# A minibinder against the helix and loops of XisI

A tyrosine on a short helix is the landmark of this site on the XisI protein from *Cuspidothrix issatschenkoi*. Nearby lie a histidine, a valine and, farther along the surface, an acidic stretch where a strand runs into a loop.

Target sequence: MDRIETYRNMIRNALKSYLDISYANANIRNRAAFDSESDQYLIISEGWAEKKHLHSCLIHIEIINGKVWIQCDNTEYGVANELMQSGIPKEDIVLGFHEPNVRQYTGFAVA

Starting minibinder: MSKKEELFERLKEFFEELKENPEYSENPGKRRRAFEDEFYLIVKELGIKNLDEIEELLSEARELYKKYFSQ

Predicted complex (target, then binder):
């Protein structure tokens, strides 16, 4: 299995764990949208708090030029360490949700 | 004041601001992102460039964050 297909599997497996999260409000659920053709991997939180529609991105990961970009990470503990534990090297992960000017200080890839 | 002392003084002020804003006090994921963004911004502004030093400071900052928010 080539390196990128390996990363796709690691991303899918890491993100699937967020689908099992139980919320106290049963009207809010996580949904996955995984597209390996465009390498877009999203977890969307969707639901209702009384009359208010709650719809937000929990996690957005994409693969760009062979690197794993975390474009959105609103999880309590962060998803980057989970990806590293799955075997994705730190130098192949970009924290895209940080301003470009500060990425060099994170120890992850800058681009 | 040393760079480390200034960093942690500014982080403590920032954490108090986060406690007072429901957008962050009620949203742990958004709060964590805000903390990490502010940490790296301050590190850049203070000119701290050594990655090993930054990782050590981040570890200490996370312990302080945990105490403020019972993470």

All structures here are computed, and every statement about binding comes from a prediction of the interface, not a measurement.

The binder has 71 residues, so higher residue numbers always belong to the target. Its third helix spans the site, with Arg32 at the target's Asp73 and Tyr40 among His98, Val102, Tyr105 and Thr106. Its fourth helix reaches Tyr105, Gly107 and Lys90. Each round modifies the current lead, the best design so far, and is compared with it.

## Binder helices 3 and 4

Round 1 swaps Leu41 to Pro, replacing a side chain that only grazes the target's Val102. Predicted binding is stronger, and the variant becomes the current lead. Proline makes no lasting contact, while Tyr40 loses Val102 and binder Val43 loses Tyr105. These contacts do not explain the gain, though proline may subtly reshape the helix.

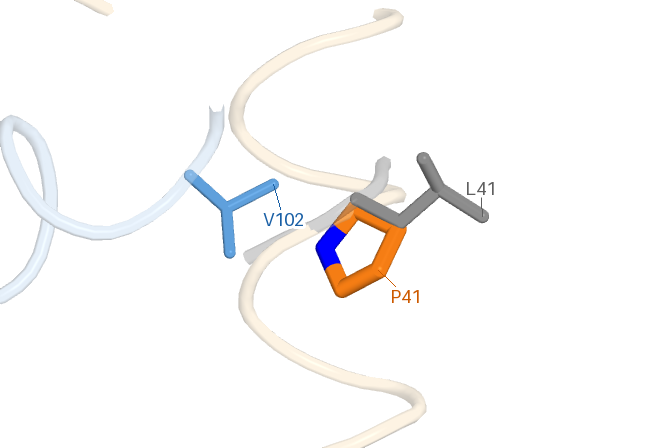
Leu41 to Pro beside target Val102, with the old side chain gray, the new one orange and target residues blue. Each close-up shows one of several predicted models, with close polar atoms joined by dashes; the description keeps to bonds found in a majority of the models.

Binder Glu55 forms a salt bridge with the target's Lys90, and round 2 swaps Glu55 to Arg. The change is predicted to be deleterious. Arginine finds no stable partner, probably because a positive side chain cannot replace an acid opposite a lysine.

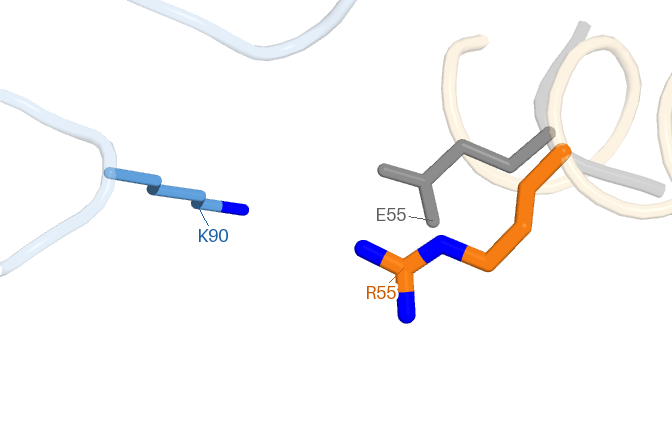
Glu55 to Arg, with target Lys90.

Round 3 combines Tyr40 to His, Ile48 to Leu and Glu55 to Arg. In the current lead, Tyr40 rests against His98, Tyr105 and Thr106, Ile48 brushes Tyr105, and Glu55 pairs with Lys90. This variant is expected to be a much weaker binder, and it cannot be placed reliably on the target. A smaller, more polar ring at position 40 may compound the loss of the salt bridge, but the three effects cannot be separated.

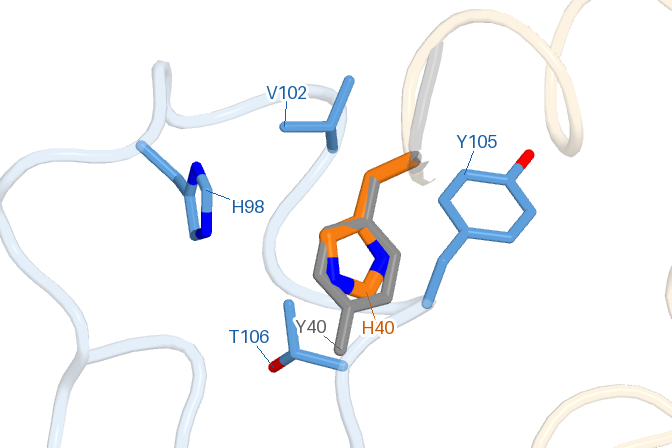
Tyr40 to His, laid onto the earlier design's pose, with target His98, Val102, Tyr105 and Thr106.

In round 4, Asp37 to Ser replaces a residue that hydrogen-bonds to the target's His98. Predicted binding is much stronger, and Ser37 joins Pro41 in the current lead. Serine hardly reaches His98, but Tyr40 and Lys44 both gain contact with Val102. Binder Arg33 also trades a hydrogen bond to the Phe97 backbone for one to Asn74. A small, neutral side chain may let the helix settle closer, which could be worth more than the original bond.

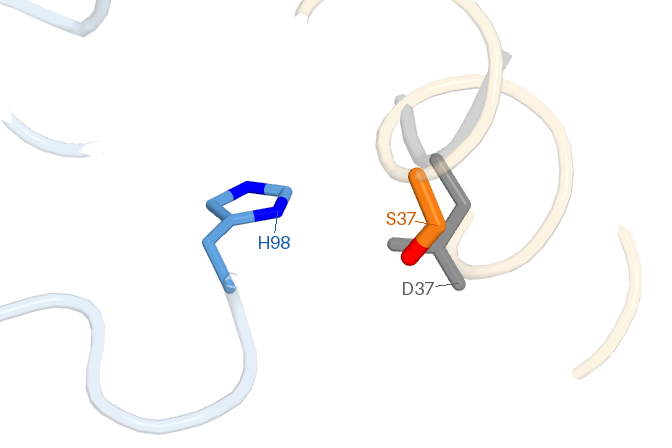
Asp37 to Ser, with target His98.

## The binder's loop and outer positions

Round 5 reverses a charge with Lys49 to Glu, at a loop position that skims the target's Tyr105. The swap is predicted to be neutral and is not kept. Glutamate makes the same marginal contact, suggesting that charge matters little here.

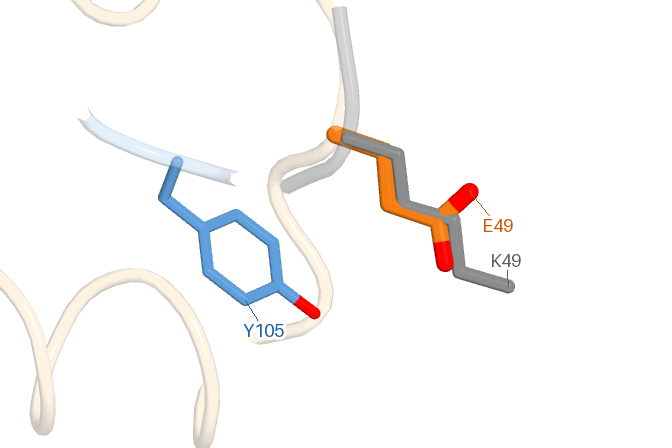
Lys49 to Glu, with target Tyr105.

Lys12, in binder helix 1, has no consistent contact with the target. Round 6 swaps Lys12 to Arg, and predicted binding is essentially unchanged, so the current lead stays. Arginine also remains clear of the target, and Lys44 loses its Val102 contact at no evident cost.

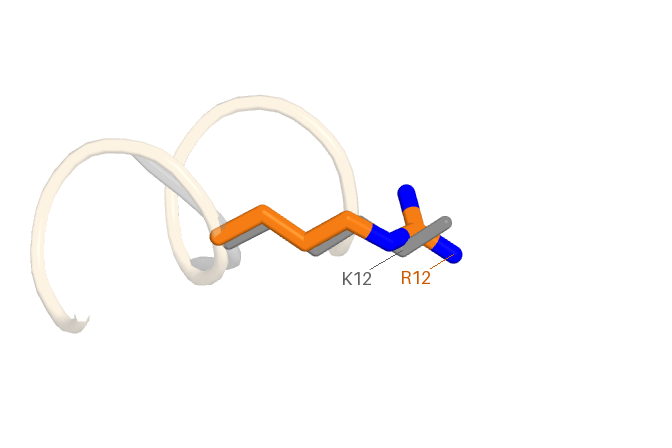
Lys12 to Arg, with no target residue near enough to draw.

Round 7 makes three swaps: Lys12 to Arg, Pro41 to Glu and Asn50 to Asp. Of the old residues, only Pro41 meets the target, now lying against Val102. Together they are predicted to be deleterious, although Val43 regains Tyr105. Glu41 sits near the target's Glu99, so repulsion between the acids is a plausible cause. Arg12 was neutral alone, but Asp50 has no separate test.

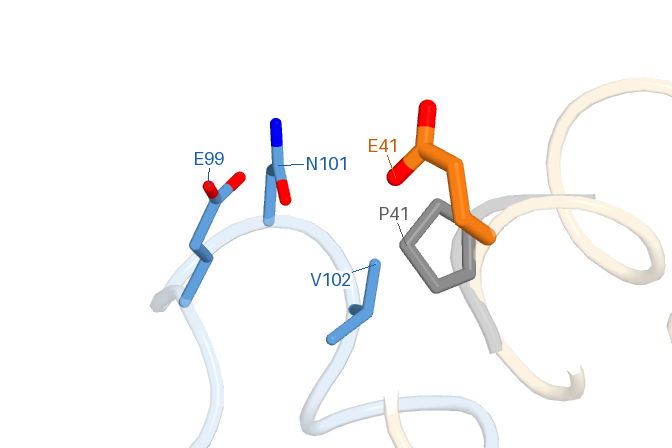
Pro41 to Glu, with target Glu99, Asn101 and Val102.

## Along helix 3, facing the target's loops

Round 8 adds a methyl group with Gly29 to Ala, where glycine lightly touches the target's Asn74, Thr75 and Glu76. Predicted binding is much weaker. Alanine's own contacts are just as faint, but binder Arg32 loses its salt bridge and backbone hydrogen bond to Asp73, along with its contact with Gly78. Glycine probably permits a close approach that even a methyl disturbs.

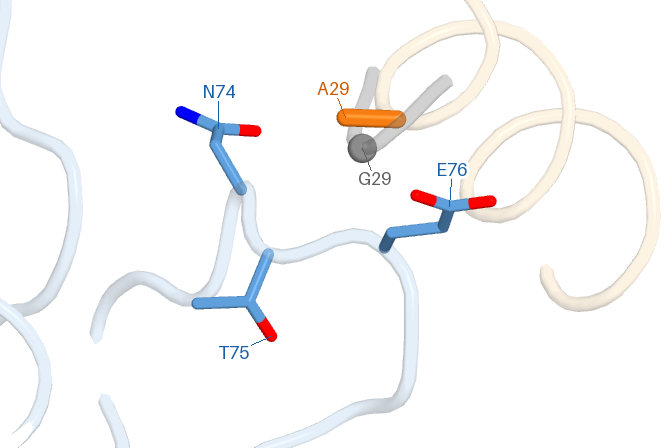
Gly29 to Ala, with target Asn74, Thr75 and Glu76.

Binder Tyr40 nestles among His98, Val102, Tyr105 and Thr106. Round 9 swaps Tyr40 to Ala, giving what is expected to be a far weaker binder. No dependable bound arrangement emerges. Removing the ring likely empties a patch that needs a broad surface to cover it.

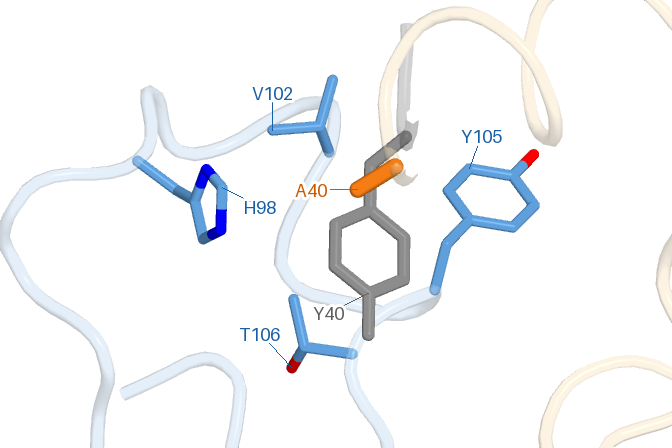
Tyr40 to Ala, with target His98, Val102, Tyr105 and Thr106.

Round 10 swaps Gly29 to Ser, again where glycine skims the loop from Asn74 to Glu76. The change is predicted to be strongly deleterious. Serine hydrogen-bonds to the Asn74 backbone, but binder Pro28 leaves Glu76 and Arg32 loses both links to Asp73. One new bond apparently cannot pay for displacing these neighbors.

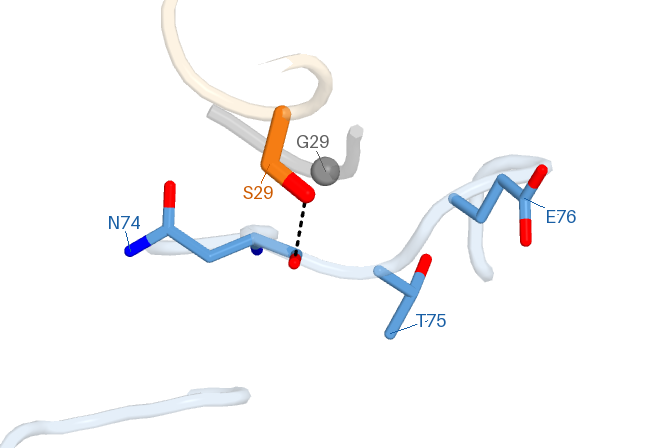
Gly29 to Ser, with target Asn74, Thr75 and Glu76.

In round 11, Lys44 to Leu replaces a side chain lying along the target's Asn101, Val102 and Tyr105. Predicted binding is weaker. Leucine keeps Val102 and Tyr105 but misses Asn101. Binder Lys49 gains Tyr105, while Tyr40 loses it and Leu51 loses Gly107. A branched side chain may fit less well than lysine's flexible one.

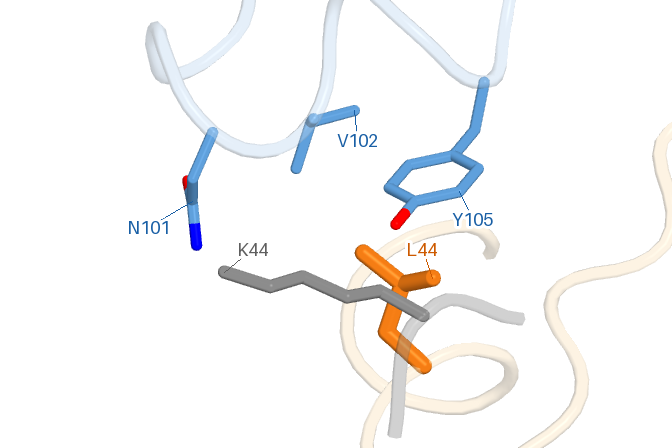
Lys44 to Leu, with target Asn101, Val102 and Tyr105.

Round 12 tries Lys44 to Tyr against the same three target residues. This design is expected to be a weaker binder than the current lead. Tyrosine also keeps Val102 and Tyr105 without Asn101, and Leu51 again loses Gly107. Both replacements suggest that a slender chain with a polar tip suits this edge better than hydrophobic bulk.

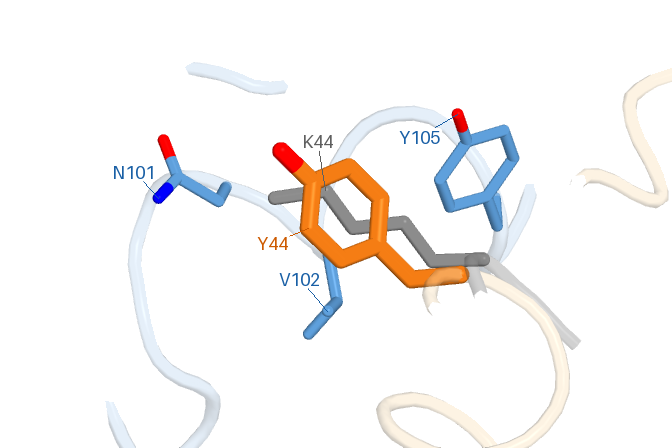
Lys44 to Tyr, with target Asn101, Val102 and Tyr105.

Round 13 swaps Gly29 to Arg, placing a long cation where glycine just meets Asn74, Thr75 and Glu76. Predicted binding is far weaker. Arginine hydrogen-bonds to the target's Ser56 and leans on Asn74, but Pro28 loses Glu76 and Arg32 loses Asp73. All three replacements at position 29 break the Asp73 pairing, which points to a lack of room for a side chain.

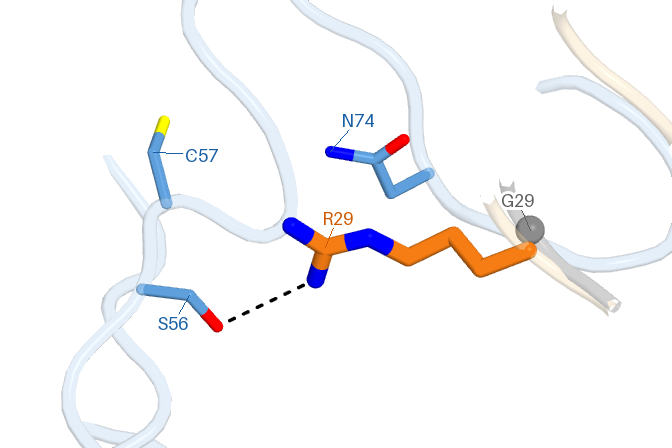
Gly29 to Arg, with the old binder laid onto the new pose and target Ser56, Cys57 and Asn74.

Binder Glu36 makes only glancing contact with Phe97 and His98. Round 14 removes its charge with Glu36 to Gln, a swap predicted to be strongly deleterious. Glutamine touches the same residues as lightly, and Arg32 loses Gly78, which hardly explains so large an effect. The acid may interact favorably with His98 or help position Arg32, one helical turn away.

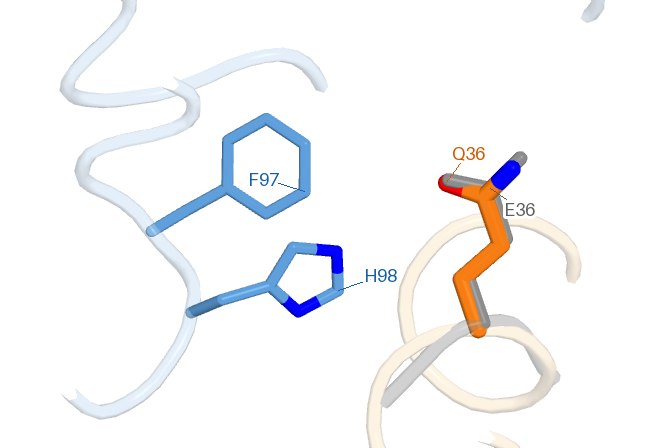
Glu36 to Gln, with target Phe97 and His98.

## Around target Asp73 and Tyr105

Round 15 combines Arg32 to His, Tyr40 to Phe and Leu51 to Thr. Arg32 pairs with Asp73, hydrogen-bonds to the backbone of Asp73, Thr75 and Glu76, and lies against Tyr77 and Gly78. Tyr40 covers its four-residue patch, and Leu51 contacts Tyr105 and Gly107. Predicted binding is weaker. His32 keeps only the Glu76 bond, Phe40 retains every partner except Val102, and Thr51 has no lasting contact. Binder Arg33 leaves Asn74 and takes over the Asp73 salt bridge, perhaps cushioning the loss. No single swap can be assigned the decline.

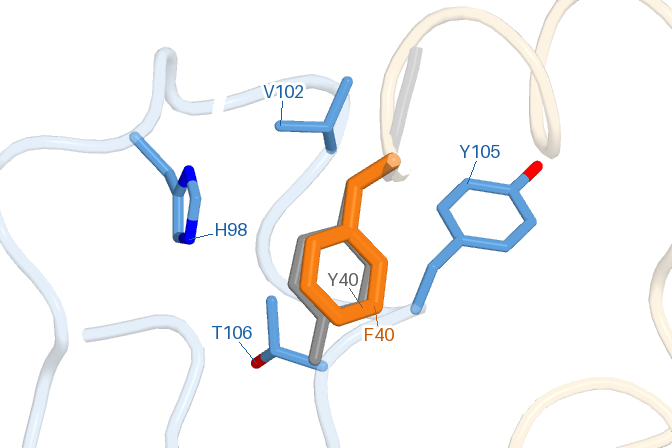
Tyr40 to Phe, with target His98, Val102, Tyr105 and Thr106.

Round 16 swaps Lys30 to Leu, at a position that brushes the target's Asn74. The predicted effect is neutral, and the swap is not retained. Leucine does settle against Asn74, but a nonpolar contact with this polar residue seems to add little.

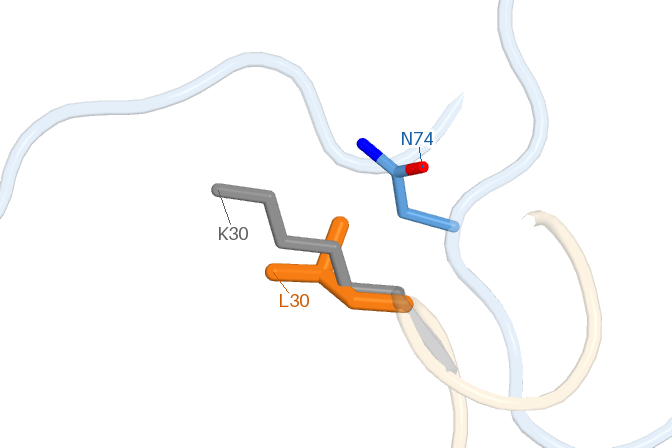
Lys30 to Leu, with target Asn74.

Round 17 brings together Arg10 to Glu, Arg33 to Val and Glu38 to Lys. Only Arg33 engages the target, hydrogen-bonding to Asn74 and resting on Phe97. The combination is predicted to be beneficial, and all three enter the current lead. Val33 just grazes Asp73, Asn74 and Phe97, while Glu10 and Lys38 make no stable contact. Glu36 gains a hydrogen bond to His98, and Lys44 loses Val102. The new bond may contribute, but the credit belongs to the set.

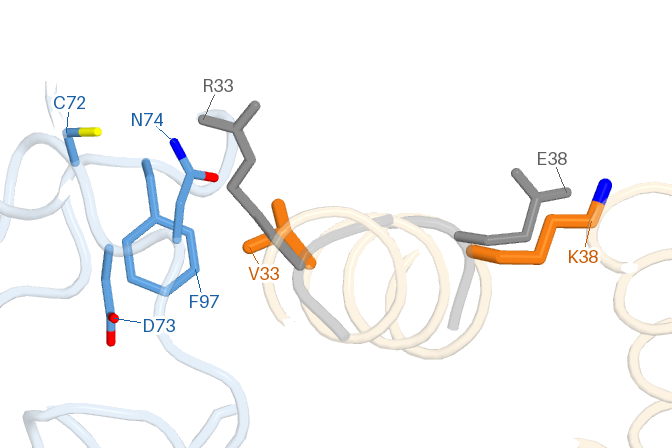
Arg33 to Val and Glu38 to Lys, with target Cys72, Asp73, Asn74 and Phe97.

In round 18, Leu51 to Trp enlarges the residue that sits against the target's Tyr105 and Gly107. The variant is expected to be a weaker binder. Tryptophan contacts Thr106 and Gly107 but gives up Tyr105, suggesting that its large ring cannot occupy leucine's place.

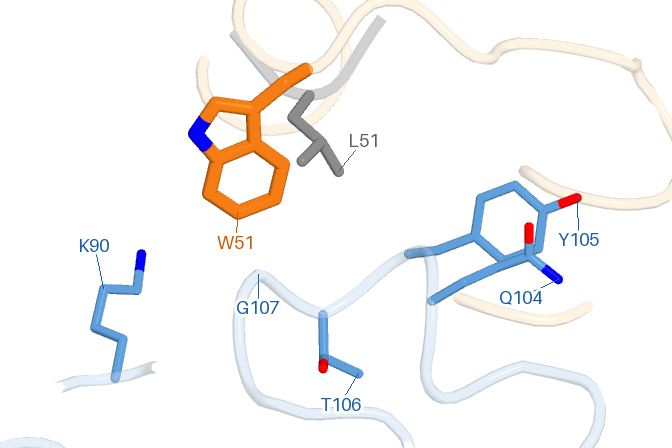
Leu51 to Trp, with target Lys90, Gln104, Tyr105, Thr106 and Gly107.

Round 19 swaps Arg32 to Ala, trimming the side chain that pairs with Asp73 and follows the target's loop through Gly78. Predicted binding is much weaker, and the model finds no trustworthy placement. Alanine offers neither charge nor side-chain hydrogen bonds, so this end of the interface probably loses its anchor.

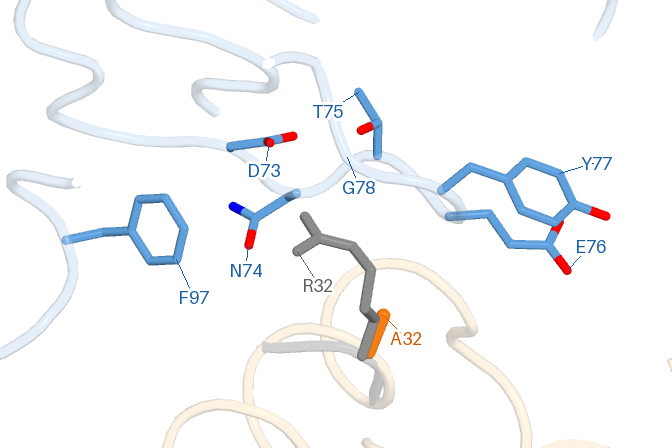
Arg32 to Ala, laid onto the earlier design's pose, with target Asp73 through Gly78 and Phe97.

## What the target wants from a binder

The best design comes from round 17 and carries Arg10 to Glu, Arg33 to Val, Asp37 to Ser, Glu38 to Lys and Leu41 to Pro. Its interface is modelled with confidence, and its predicted binding is much stronger than that of the starting design.

Final minibinder: MSKKEELFEELKEFFEELKENPEYSENPGKRRVAFESKFYPIVKELGIKNLDEIEELLSEARELYKKYFSQ

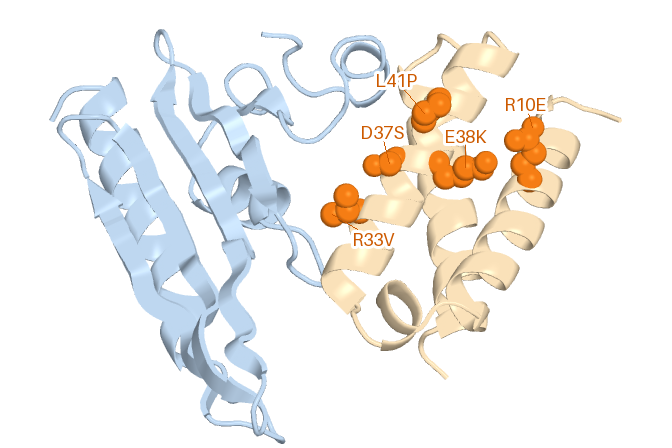
The final complex, with the target pale blue, the binder pale orange and side chains that differ from the start as orange spheres.

The predictions favor two anchors on binder helix 3. One is Arg32, which pairs with the target's Asp73 and donates hydrogen bonds to the neighboring backbone, with Pro28 against Glu76 and Gly29 leaving room for a close approach. The other is the aromatic ring of Tyr40, covering His98, Val102, Tyr105 and Thr106.

Around these anchors, they favor an acid at binder position 36 and a small, neutral serine at 37, both near His98, with proline at 41 beside Val102. The target's Tyr105 is flanked by the binder's flexible Lys44 and aliphatic Leu51 and Ile54, the last untested, while Lys90 is best met by an acid at 55.

The predictions disfavor side chains at binder position 29, truncation of either anchor, hydrophobic bulk at 44, tryptophan at 51, a positive charge facing Lys90 and, less certainly, an acid near Glu99. Throughout, a new contact appears to be worth little if it displaces those that hold the interface together.